Side-chain changes in an antibody Fv against an EthD domain-containing protein

The starting design was an antibody Fv modelled against a mostly helical patch and adjoining loop of an EthD domain-containing protein from leotiomyceta. All structures and binding effects described here were computed, not measured. Numbering runs sequentially along each chain.

Target: MATLLTLLYPIPAAGAATFDVDYYLNKHIPLARDAWSKYGLTKWSVVKLSPDTGYALQTIMFWDSPQSLGKAMQEAGAEVMGDLKNFSTEKPVVIQGVIAAGNMD

Starting design: VH: EVQLVESGGGLVQPDGSLRLSCAVSGYSSISGVYMNWIRQTPGKGLEWVASVDPRDITYYNPSVKGRITISRDGSKNTFYLQMNSLRAEDTAVYYCAKLTYLGVEPAIDVWGQGTLVTVSS VL: DIQLTQSPSSLSASVGDRVTITCRASKSVKDKWGNGLNWYQQKPGRAPKLLIYAASNLHSGVPSRFSGSGSGTDFTLTISSLQPEDFATYYCQQDLEKPYTFGQGTKVEIK

Heavy-chain Y27, S28 and S29 in CDR-H1 hydrogen-bonded to the target's Q74 and E75. In CDR-H2, P54 rested against target A78 and E79, and R55 formed a salt bridge with E79. In CDR-H3, Y101 covered target A78, M81 and G82, V104 met K91 and P92, and E105 paired with K91. Light-chain D31 paired with target K85, while light-chain W33 lay across L84, K85 and the loop from T89 to P92.

The first candidate changed heavy-chain G to S at position 103, and computed binding stayed about level. Glycine had only grazed target M73 and M81, and serine added just a faint contact with V94. The starting sequence remained the working design.

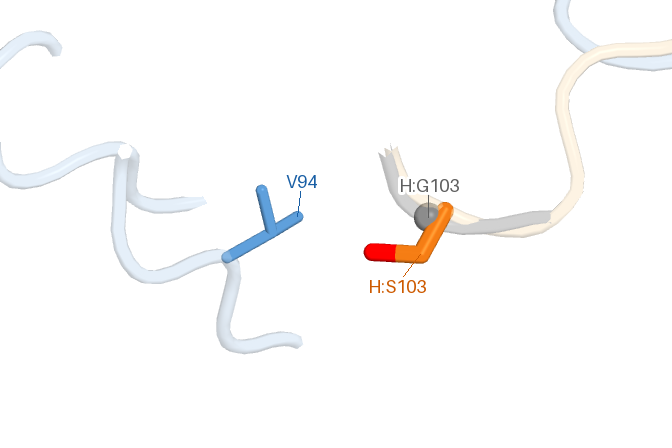
Heavy-chain G to S at position 103 near target V94, with the old side chain gray, the new one orange and the target blue. The close-ups each come from a single predicted structure, whose polar contacts are dashed; only those that persist from model to model count as bonds in the text.

Changing heavy-chain S to T at position 28 and P to L at position 54 was predicted to weaken binding sharply. S28 had hydrogen-bonded to target E75 and P54 had fitted against A78 and E79, but the candidate could not be placed reliably. Either larger side chain might have been responsible, and both were dropped.

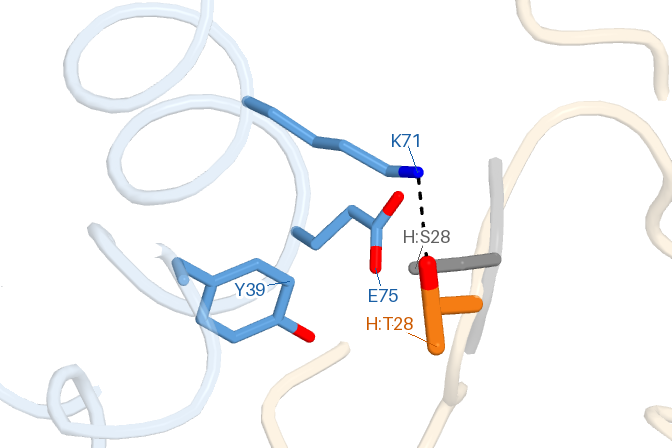
Heavy-chain S to T at position 28, with target Y39, K71 and E75.

A candidate with heavy-chain Y to F at position 34 and V to I at position 104 scored below the working design and was set aside. Position 34 still brushed target A78, and isoleucine met K91 and P92 as valine had. These contacts did not explain the loss.

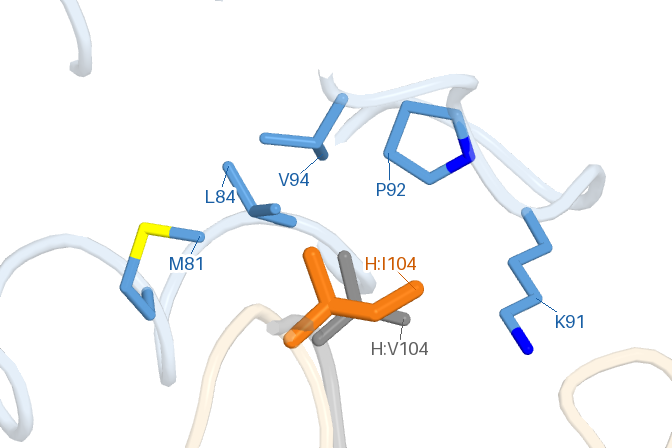
Heavy-chain V to I at position 104, with target M81, L84, K91 and P92.

With heavy-chain Y to L at position 101, computed binding went down steeply. Tyrosine had covered target A78, M81 and G82, and without it no dependable pose emerged. The small alanine and glycine leave a shallow helical surface that probably suits a flat ring better than branched leucine. Tyrosine stayed.

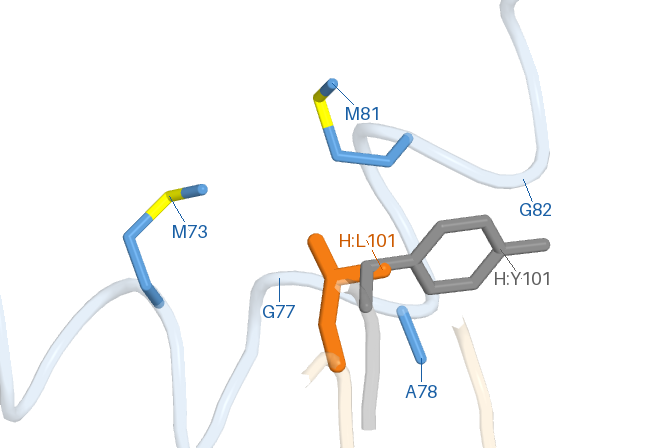
Heavy-chain Y to L at position 101, with target A78, M81 and G82.

Heavy-chain S to K at position 31 and G to K at position 32 were together predicted to strengthen binding. Glycine had hardly reached the target, whereas K32 lay against A76 and E79 and formed a salt bridge with E79. K31 lost serine's faint contact with target K38, and light-chain W33 lost its hydrogen bond to the T89 backbone. The new charge pair was the likeliest benefit, though it was not isolated. Both lysines entered the working design.

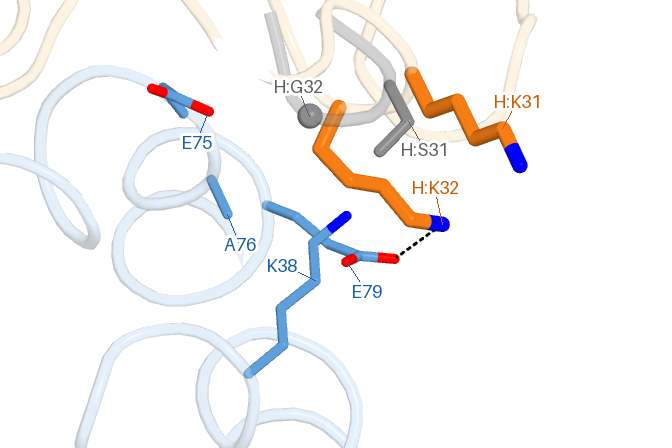
Heavy-chain S to K at position 31 and G to K at position 32, with target K38, E75, A76 and E79.

The predicted effect of heavy-chain S to L at position 29 was strongly negative. S29 had bonded to target E75 through its backbone, and the leucine candidate had no trustworthy pose. Leucine can in principle make the same bond, so its bulk may have disturbed the loop. Serine was kept.

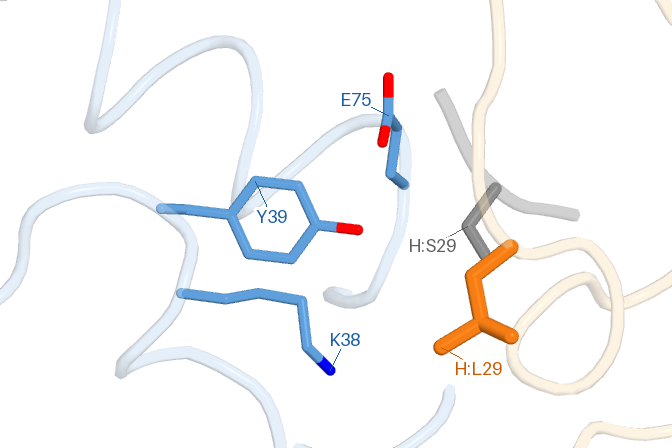
Heavy-chain S to L at position 29, with target K38, Y39 and E75.

Heavy-chain Y to F at position 59, in CDR-H2, left predicted binding essentially unchanged. Neither ring made lasting contact with the target, so the hydroxyl apparently mattered little. The change was not adopted.

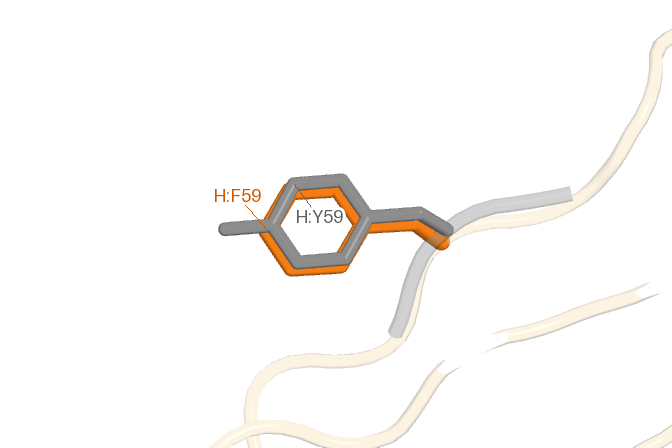
Heavy-chain Y to F at position 59, with no target residue close enough to draw.

A candidate with heavy-chain S to R at position 28 scored about level with the working design and was not kept. Arginine preserved the backbone hydrogen bond to target E75 and lost the side-chain one, instead leaning on target K38 and bonding to its backbone. The exchange appeared even, and it showed that this position could hold a long side chain.

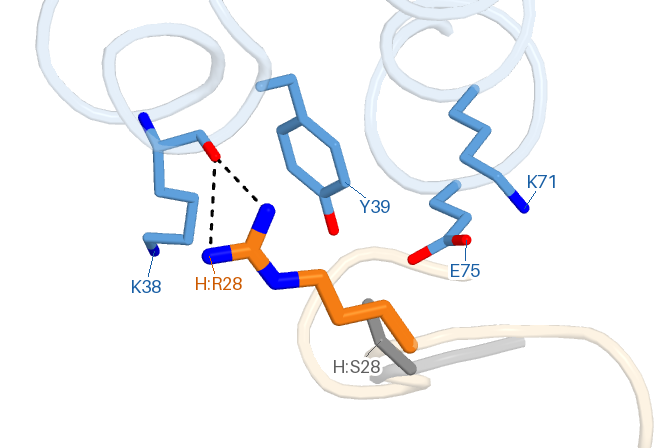
Heavy-chain S to R at position 28, with target K38, Y39, K71 and E75.

Three heavy-chain changes, K to T at position 31, K to N at position 32 and P to A at position 54, were computed to be unfavorable. Position 31 stayed clear of the target. N32 still touched target A76 but offered E79 a hydrogen bond in place of a salt bridge, and A54 met E79 but no longer A78. Those losses plausibly outweighed closer contact between heavy-chain R55 and E79 and the restored bond from light-chain W33 to target T89. None was carried forward.

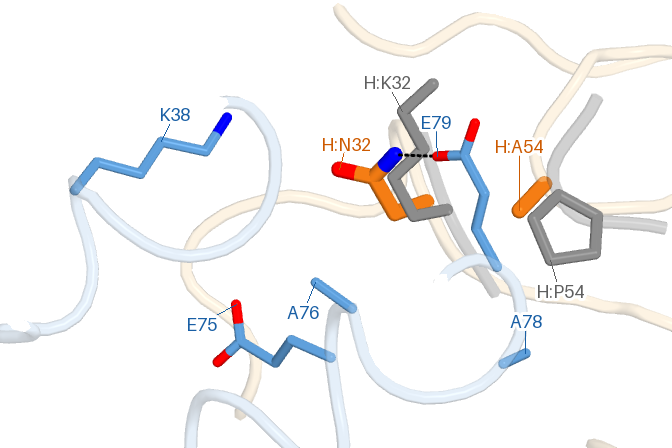
Heavy-chain K to N at position 32 and P to A at position 54, with target A76, A78 and E79.

Light-chain G to Q at position 36, in CDR-L1, had a positive predicted effect. Glycine had made no steady contact, and glutamine only skimmed target K85. However, light-chain K32 now lay against K85 and hydrogen-bonded to the backbones of K85 and S88, while light-chain W33 gave up a backbone bond to target K91. The gain therefore seemed indirect, perhaps from a reseated loop. Q36 joined the working design.

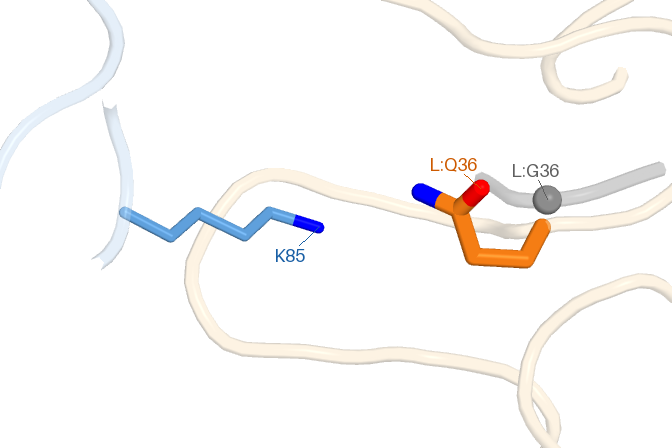
Light-chain G to Q at position 36, with target K85.

When heavy-chain S to N at position 28 was combined with P to R at position 54, computed binding fell a long way. No reliable pose showed what became of the contacts with target E75, A78 and E79. Since position 28 had tolerated arginine, suspicion fell on replacing the compact proline, although that was never tried alone. Both changes were discarded.

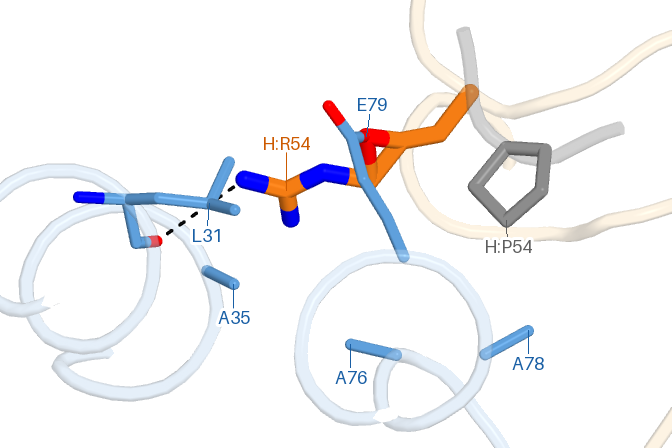
Heavy-chain P to R at position 54, with target L31, A35, A76, A78 and E79.

The next candidate combined heavy-chain T to S at position 100, heavy-chain E to D at position 105 and light-chain S to D at position 56, and it scored above the working design. S100 lost threonine's slight contact with target M73 and Q74, the shorter D105 kept the salt bridge to K91, and light-chain position 56 stayed away from the target. Heavy-chain K98 gained a hydrogen bond to the Q74 backbone, suggesting that CDR-H3 had settled differently. No single change could be credited, and all three were carried forward.

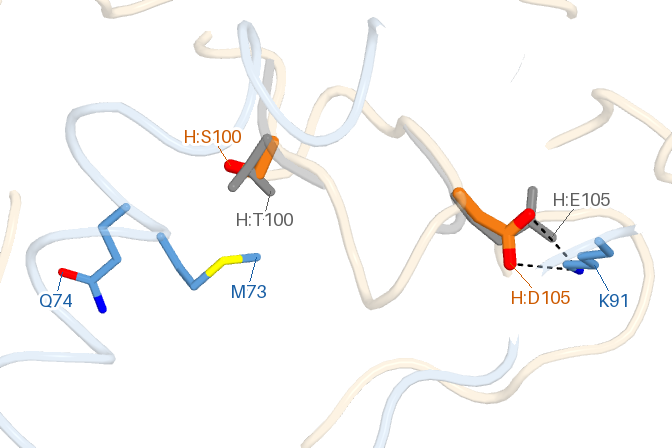
Heavy-chain T to S at position 100 and E to D at position 105, with target M73, Q74 and K91.

Light-chain D to T at position 31 was predicted to weaken binding. Neutral threonine lost the salt bridge to target K85, and neighboring light-chain K32 lost its hold on K85 and S88, although W33 regained its backbone bond to target K91. The aspartate probably anchored this part of the loop, and it was retained.

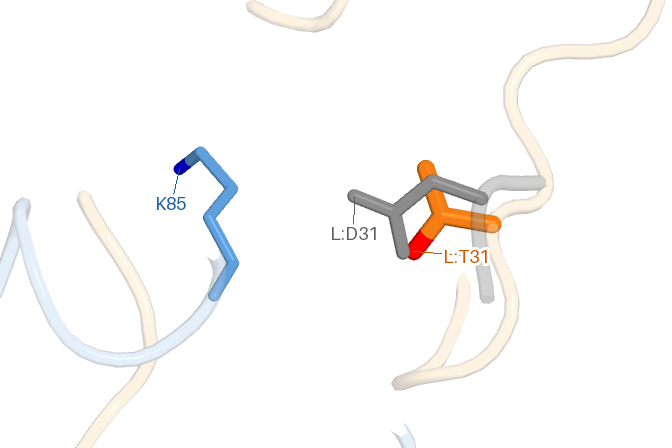
Light-chain D to T at position 31, with target K85.

Heavy-chain K to Y at position 32, heavy-chain D to A at position 105 and light-chain D to Y at position 31 together scored far below the working design. The original residues had formed salt bridges with target E79, K91 and K85, respectively. Removing those charges at once may explain why no credible pose remained, though the added rings could also have interfered. The working design stood.

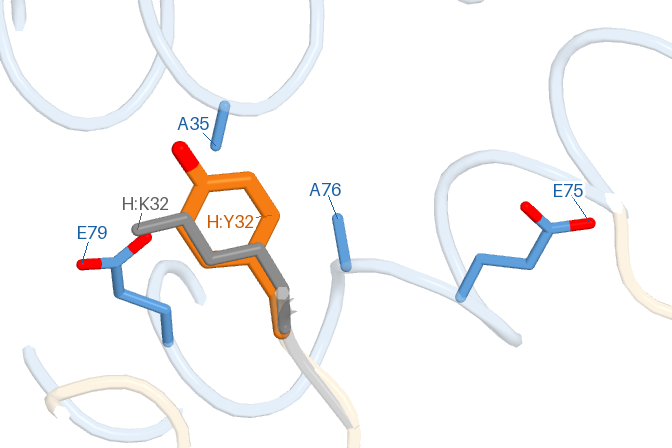
Heavy-chain K to Y at position 32, laid onto the earlier design's pose, with target A35, E75, A76 and E79.

On its own, heavy-chain D to Y at position 105 made computed binding go down. Tyrosine hydrogen-bonded to target K91 but could not replace the salt bridge, and a bond gained between heavy-chain Y27 and target Q74 did not compensate. K91 appeared to prefer an acidic partner, so D105 stayed.

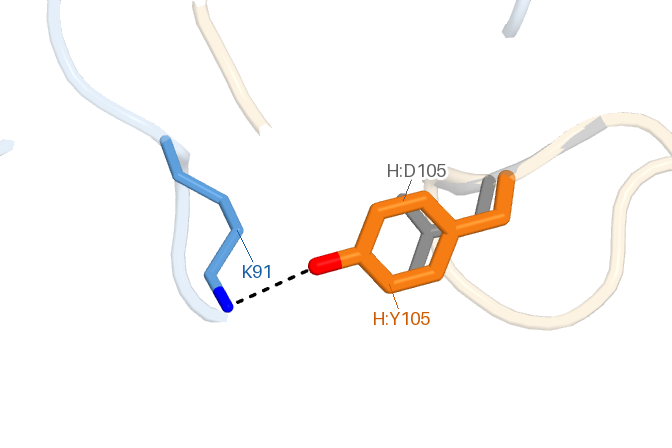
Heavy-chain D to Y at position 105, with target K91.

Heavy-chain Y to R at position 101 was computed to be highly unfavorable and was rejected. As with leucine, the model could not settle on a pose. A flexible, charged side chain was presumably a poor substitute for the ring over target A78, M81 and G82.

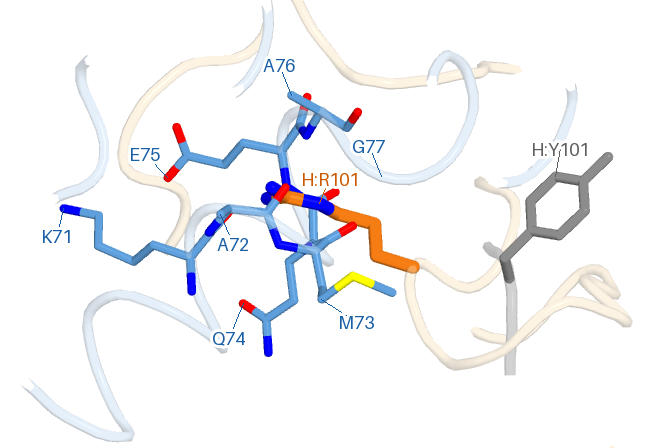
Heavy-chain Y to R at position 101, laid onto the earlier design's pose, with target K71 through G77.

For heavy-chain S to R at position 29 with K to H at position 32, the predicted effect was strongly negative. R29 kept the backbone bond to target E75 but brought positive charge close to target K38. H32 touched A35 and A76 but made a hydrogen bond with E79 instead of a salt bridge. Repulsion and the lost charge pair may both have contributed, despite heavy-chain Y27 gaining a bond to the target's Q74 backbone. Neither change was kept.

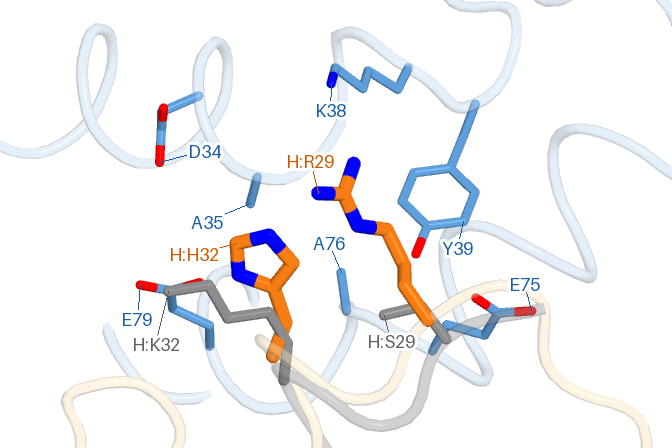
Heavy-chain S to R at position 29 and K to H at position 32, with target A35, K38, E75, A76 and E79.

The best design overall carried heavy-chain K31, K32, S100 and D105 with light-chain Q36 and D56. It scored far above the starting design, and its interface was predicted with confidence.

Final design: VH: EVQLVESGGGLVQPDGSLRLSCAVSGYSSIKKVYMNWIRQTPGKGLEWVASVDPRDITYYNPSVKGRITISRDGSKNTFYLQMNSLRAEDTAVYYCAKLSYLGVDPAIDVWGQGTLVTVSS VL: DIQLTQSPSSLSASVGDRVTITCRASKSVKDKWGNQLNWYQQKPGRAPKLLIYAADNLHSGVPSRFSGSGSGTDFTLTISSLQPEDFATYYCQQDLEKPYTFGQGTKVEIK

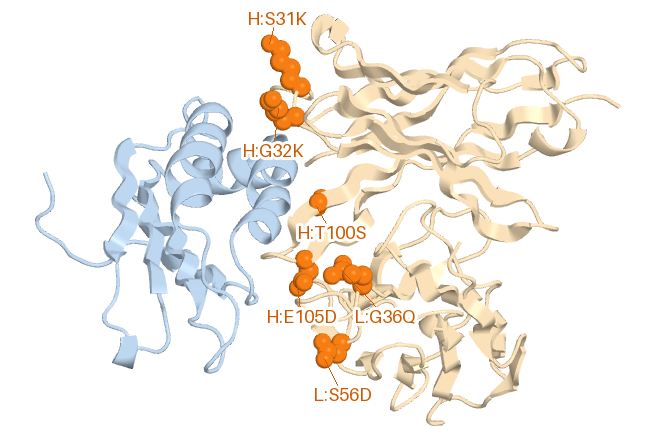
The final complex, with the target pale blue, the binder pale orange and side chains that differ from the start as orange spheres.

The predictions favored matching this target's exposed charges: lysine at heavy-chain 32 alongside R55 for E79, an acid at heavy-chain 105 for K91, and aspartate at light-chain 31 for K85. Between these, they favored tyrosine at heavy-chain 101 over target A78, M81 and G82, and a small serine at heavy-chain 29 beside E75. Glutamine at light-chain 36 appeared to help CDR-L1 engage the target backbone. Heavy-chain Y27 and light-chain W33 covered the two ends of the site, though neither was varied, and heavy-chain P54 and V104 looked worth keeping, though they were only changed in combinations. The predictions argued against neutral replacements for the salt bridges, leucine or arginine at heavy-chain 101, and bulk at heavy-chain 29, where a positive side chain also approached target K38.